# A minibinder against a Sporomusa response regulator domain

A phenylalanine stood out from one helix of the target, a large aromatic ring with a glycine one turn before it and a methionine one turn after. The target was a response regulatory domain-containing protein from Sporomusa, possibly a single domain of it.

Target sequence: MNILLVDDDAGSLLGMKFAIEMMGYTCDDCLSPLEAIEKYFPERHDVAVIDYQMPGLNGFEVLQKMRIKNPALKAIIISGCINIKAETEGQPYILLKKPLGDDFFQALKEIEISSMQAGTTLRENVE

The 63-residue starting binder: MTEIEILIKILKRPEKGKSKDSKINEYPDRLEDIFKIYEKQGITDDELEFGKFFLKKLKKMSN

Structure prediction before any mutation:
């Protein structure tokens, strides 16, 4: 499973990349929204892990641009605040609140299991 | 920050026979690179808490 990781804080970026690679996943990292949009490649990247609070474009805006290339892109959005309002309508994503812990590792495992069960209907939201 | 510094120093100590897994042997150098960024920029509370959790997880794997 190949992850595109986006965070404008270099310390957070390297720390999360190390954790992702320790799980046995491949990870490409980006320090900016622009780099992420340019670097995103649907045939390589299975999952986007995107920090919400970035200069220029927030994490939902970056996800929206990536989903132009792949509407089925699976995503984790990371935020210091859970009261953020999504700008994208109805599209599924996992929202994790900082500080990250075991929930980060579990979210990645859940996405991996869903990918291995290709053809199974995934229900992210019951509302 | 002091707890993270102590754990990094413990993990960085060269120990023969500690592990044959080559990924685990890379962890001290990668942690040092991250620590250097935090020394230069400062560390946020969220980064510190994730770092504490992650270092505990790594320590369990190295035993």
């Amino acid at each position: 499973m190949n992850i595109l990781l986006v965070d404008d804080d270099a310390g957070s970026l390297l720390g999360m990349k190390f954790a992702i690679e320790m799980m046995g996943y491949t990870c490409d990292d980006c320090l900016s929204p622009l780099e992420a949009i340019e670097k995103y490649f649907p045939e390589r990247h299975d999952v986007a892990v995107i920090d919400y609070q970035m200069p220029g474009l927030n994490g939902f805006e970056v996800l929206q641009k990536m989903r132009i290339k792949n509407p089925a892109l699976k995503a984790i959005i990371i935020s210091g605040c859970i009261n953020i309002k999504a700008e994208t309508e109805g599209q599924p994503y996992i929202l994790l609140k900082k500080p990250l812990g075991d929930d980060f590792f579990q979210a990645l495992k859940e996405i991996e299991i869903s990918s291995m069960q290709a053809g199974t209907t995934l229900r992210e939201n019951v509302e | 920050m002091t707890e993270i510094e102590i754990l990094i120093k413990i993990l960085k100590r060269p120990e023969k026979g500690k592990s044959k897994d080559s990924k685990i042997n890379e962890y001290p150098d990668r942690l040092e690179d991250i620590f250097k960024i935090y020394e230069k920029q400062g560390i946020t509370d969220d980064e510190l808490e994730f770092g504490k959790f992650f270092l505990k997880k790594l320590k369990k794997m190295s035993n």

All structures here were modeled, so every effect on binding should be read as a prediction. In each round, a script mutated the parent sequence, meaning the best design up to that point.

## Binder helix 3 and the surface around target F18

Round 1 made F54L, which was predicted to improve binding. The starting binder could not be placed reliably on the target, whereas L54, on helix 3, settled against target G15, F18, A19 and F105. Leucine probably fitted a hollow between the two target rings that was too tight for a third. This became the parent sequence.

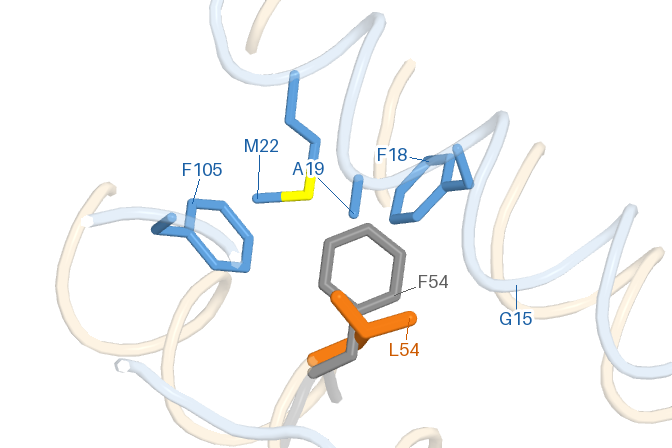
Binder F54L, with the old side chain in gray, the new one in orange, and target G15, F18, A19, M22 and F105 in blue. Only one of the repeated predictions is pictured each time, with dashes for its possible hydrogen bonds; the description keeps to bonds found in a majority of the models.

With K57R in round 2, computed binding went down. Arginine, like lysine, lay against target M22 and F105 and formed a salt bridge with D102, so the contacts did not explain the loss. The mutation was set aside.

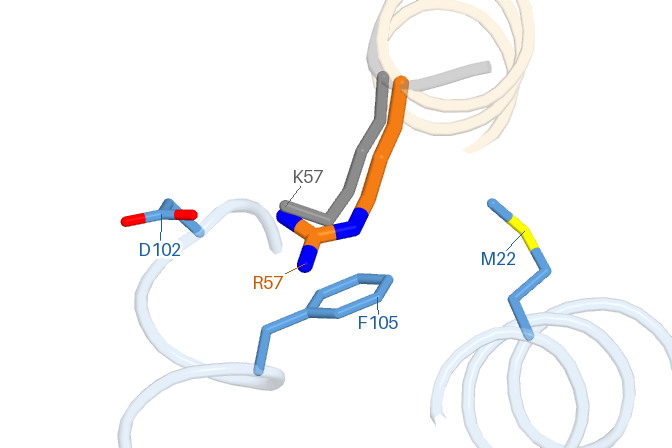
Binder K57R beside target M22, D102 and F105.

Round 3 paired K57R with L58V and scored above the parent sequence. Binder L58 had only grazed target M22, while V58 rested on target F18. R57 kept the salt bridge but left M22, and binder Y27 lost a hydrogen bond to the target E21 backbone. Since K57R alone had scored lower, valine's new contact was the likely source of the gain. Both mutations were carried forward.

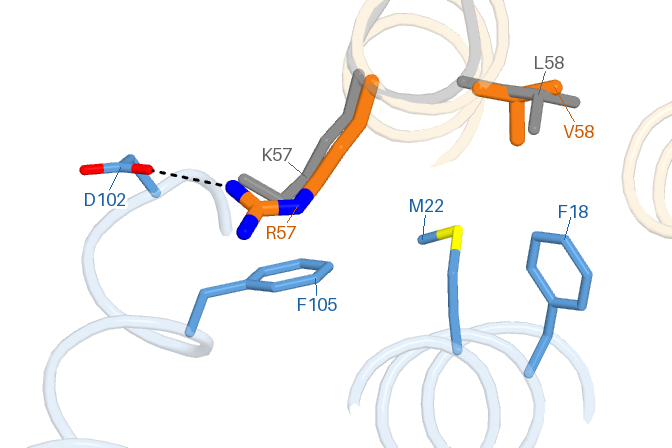
Binder K57R and L58V with target F18, M22, D102 and F105.

## Binder helix 2 and the polar edge at target D9 and S12

Y27R and L31A, in round 4, were expected to reduce affinity sharply. Both original helix 2 residues had covered target F18, with Y27 also reaching target M22, and the variant had no dependable binding mode. A charge and a shorter side chain plausibly stripped hydrophobic cover from the ring, though their effects could not be separated.

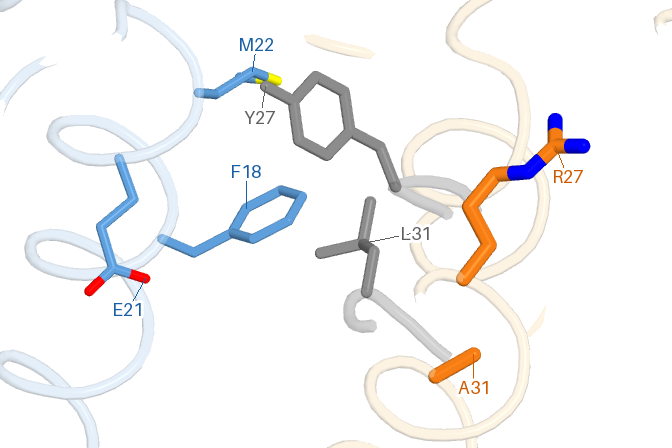
Binder Y27R and L31A, laid onto the parent's pose, near target F18, E21 and M22.

Round 5 combined Y38S, E47Y and V58M, and was far inferior by the score. Binder Y38 had hydrogen-bonded to the backbone of target G11 and G15, E47 had hydrogen-bonded to target S12, and V58 had touched target F18. With all three changed, no convincing complex emerged, and no single mutation could be blamed.

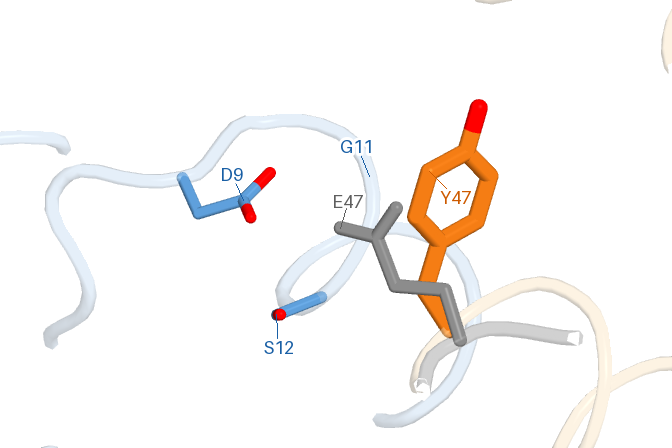
Binder E47Y beside target D9, G11 and S12.

In round 6, L31F, I34W and F53H sent computed binding steeply down. Binder F31 still met target F18, but W34 gave up that ring for target G11 while staying on L14. H53 traded contact with target F105 for hydrogen bonds to D102. Binder Y38 shifted its backbone hydrogen bonding from target G11 and G15 to S12, suggesting that the bulkier residues had displaced helix 2.

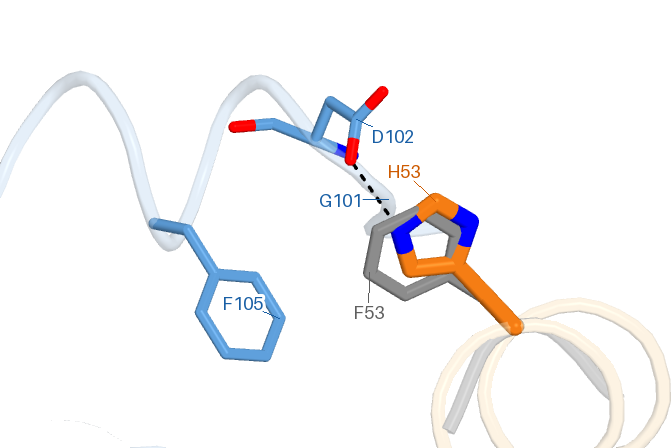
Binder F53H with target G101, D102 and F105.

Round 7 tested Y27L alone, and it scored level with the parent sequence. Leucine covered target F18 and M22 as tyrosine had, so the ring and hydroxyl appeared dispensable. The parent sequence kept Y27.

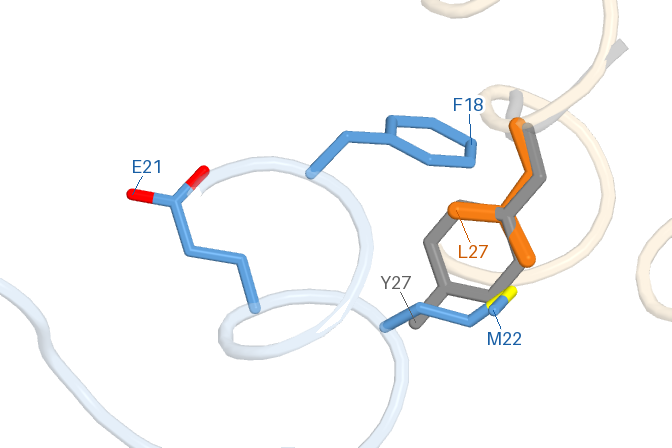
Binder Y27L near target F18, E21 and M22.

R30S and E47V, in round 8, were predicted to impair binding severely. Binder R30 had lain across target F18 and formed a salt bridge with target E21, neither of which a short serine was likely to reach. Valine had no polar side chain to offer target S12. Either change might explain why the binder no longer docked convincingly.

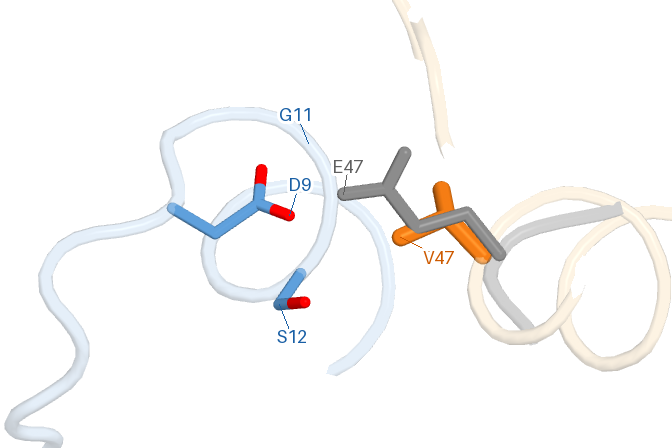
Binder E47V beside target D9, G11 and S12.

Round 9 brought E5Q, R30Q and E47D, leaving computed binding about the same. Binder position 5, on helix 1, made no lasting contact either way. Q30 lost the salt bridge but stayed on target F18, D47 kept hydrogen bonds to target S12, and binder F50 gained target F104. The bridge to E21 therefore seemed nonessential in this combination. None of the three was retained.

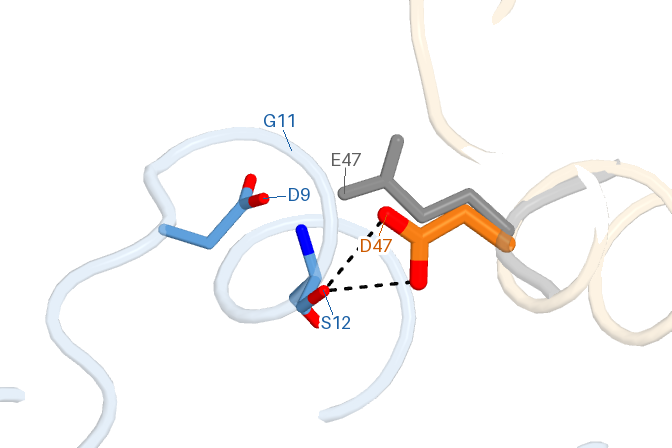
Binder E47D with target D9, G11 and S12.

Y27L and E47Q, in round 10, were expected to leave affinity roughly unchanged. L27 again covered target F18 and M22. Binder E47 had held a negative charge near target D9, whereas neutral Q47 hydrogen-bonded to both D9 and S12. That looked favorable, but binder Y38 lost its bond to target G15, perhaps offsetting it. The parent sequence stood.

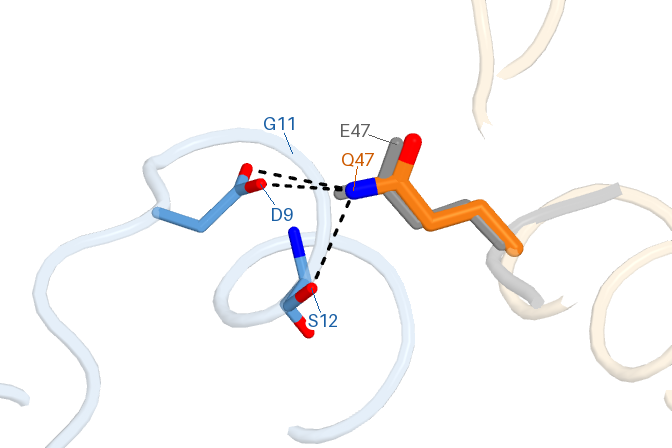
Binder E47Q near target D9, G11 and S12.

Round 11, with L31M and I37L, scored below the parent sequence. M31 remained on target F18, but where I37 had sat firmly against target L14, L37 only brushed A10, G11 and L14. Binder Y38, E47 and L54 also lost interactions with target G15, G11 and F18, respectively. Even conservative changes of shape apparently loosened the fit across both helices.

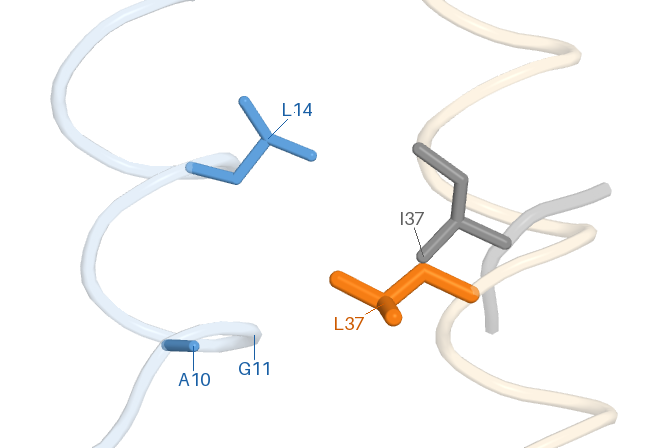
Binder I37L beside target A10, G11 and L14.

## Binder helix 3 and the surface from target D9 to F105

Round 12 introduced Y27L, F53V and K56R, which together were expected to enhance affinity. L27 kept tyrosine's contacts. The smaller V53 touched only target G101, giving up D102 and F105, while R56 formed a salt bridge with target D102 where lysine had made no stable contact. Binder F50 gained target F104 and F105, although E47 lost some hold on target S12. Trimming position 53 may have made room for its neighbors, but that was never isolated. All three mutations entered the parent sequence.

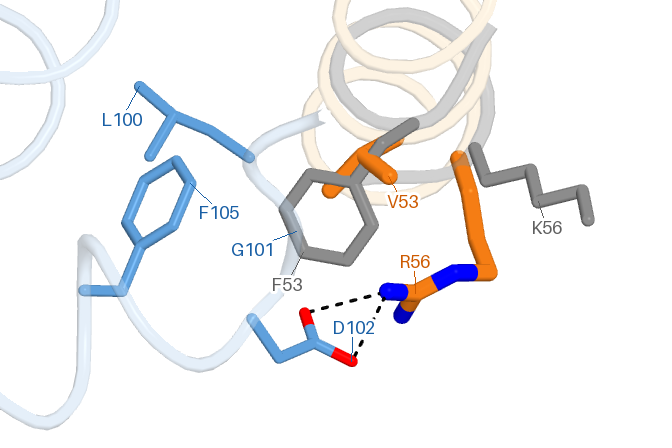
Binder F53V and K56R with target L100, G101, D102 and F105.

After L31F, E47D and F50L in round 13, computed binding fell a long way. Binder F50 had filled a broad pocket of target G15, M16, A19, L100, F104 and F105, and the variant could not be placed reliably. Leucine may have underfilled that pocket, but the added bulk of F31 near target F18 was also suspect. D47 had been tolerated in round 9.

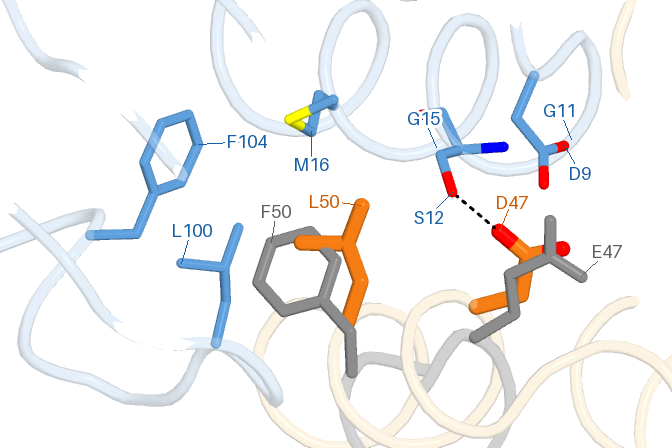
Binder F50L and E47D with target D9, G11, S12, G15, M16, L100 and F104.

Round 14 tried F50Q and M61I and scored far below the parent sequence. No trustworthy pose remained. A polar amide would poorly suit the greasy pocket that F50 had occupied, although replacing binder M61, which had touched target M22, might have contributed.

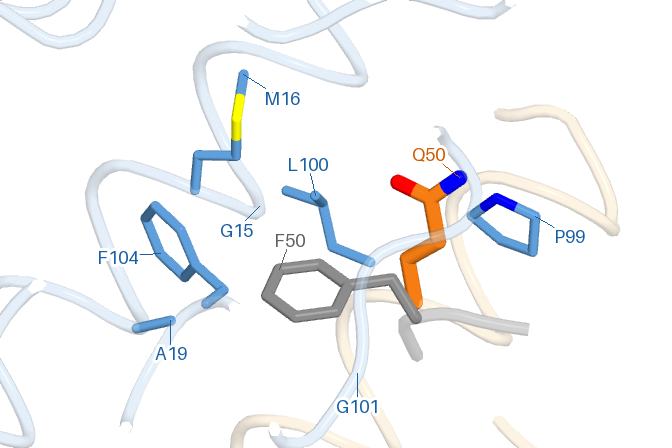
Binder F50Q among target G15, M16, A19, P99, L100, G101 and F104.

L54F and R57L, in round 15, were predicted to impair binding greatly. The first restored the starting ring beside target G15, F18, A19 and F105, and the second removed a charge that had paired with target D102. The binder again lacked a settled position, consistent with crowding at 54, though the lost salt bridge could also have mattered.

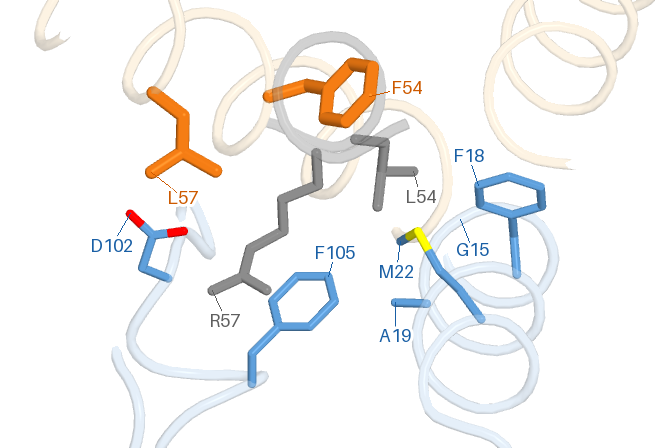
Binder L54F and R57L, laid onto the parent's pose, near target G15, F18, A19, M22, D102 and F105.

Round 16 made E47Q, M61A and N63Q, and was superior by the score. Q47 replaced the like-charge approach to target D9 with hydrogen bonds to D9 and S12. A61 let go of target M22, and binder loop position 63 had no persistent contact before or after. Relief of repulsion was a tempting explanation, but E47Q had brought no net gain in round 10, so the background or the accompanying mutations probably mattered. All three were kept.

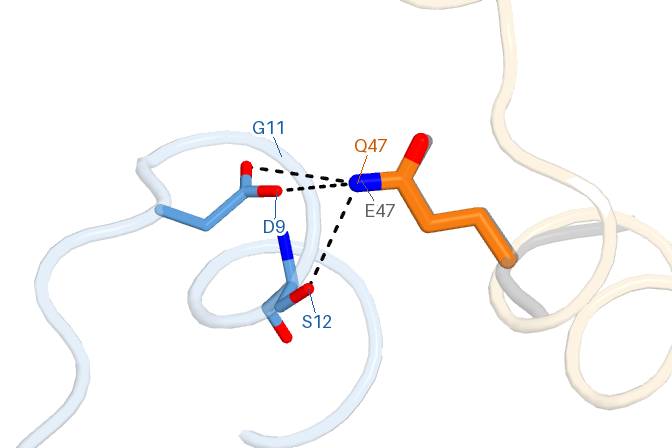
Binder E47Q beside target D9, G11 and S12.

## The whole interface

The round 16 design was the best overall, scoring far above the start with a confidently predicted interface. It carried Y27L, E47Q, F53V, F54L, K56R, K57R, L58V, M61A and N63Q.

Final sequence: MTEIEILIKILKRPEKGKSKDSKINELPDRLEDIFKIYEKQGITDDQLEFGKVLLRRVKKASQ

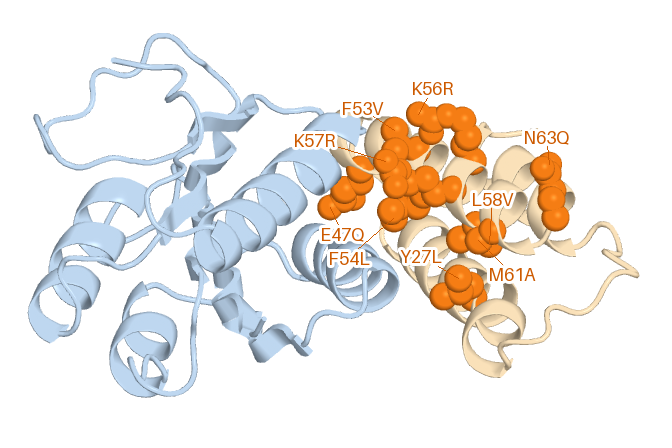
The final complex, with the target in pale blue, the binder in pale orange, and side chains that differ from the start as orange spheres.

The predictions favored a binder that surrounded target F18 with medium-sized aliphatic side chains: L27, L31 and I34 from helix 2, and L54 and V58 from helix 3. Leucine at 54 had the clearest individual support, while 27 accepted tyrosine too. They also favored keeping phenylalanine at binder position 50, in the pocket reaching target F104 and F105, and isoleucine at 37 against target L14.

Around that core, the preferred design paired binder R56 and R57 with target D102, beside a small valine at 53, although arginine at 57 was no gain alone. Binder Y38 bonded to the target backbone at G11, and position 47 suited a polar side chain able to bond with target S12, with glutamine also engaging D9. Position 30 accepted arginine or glutamine lying over target F18.

The changes to avoid, mostly judged from combined mutations, were extra aromatic bulk at binder positions 31, 34 or 54, a smaller or polar residue at 50, valine or tyrosine at 47, and very short side chains at 30, 31 or 38.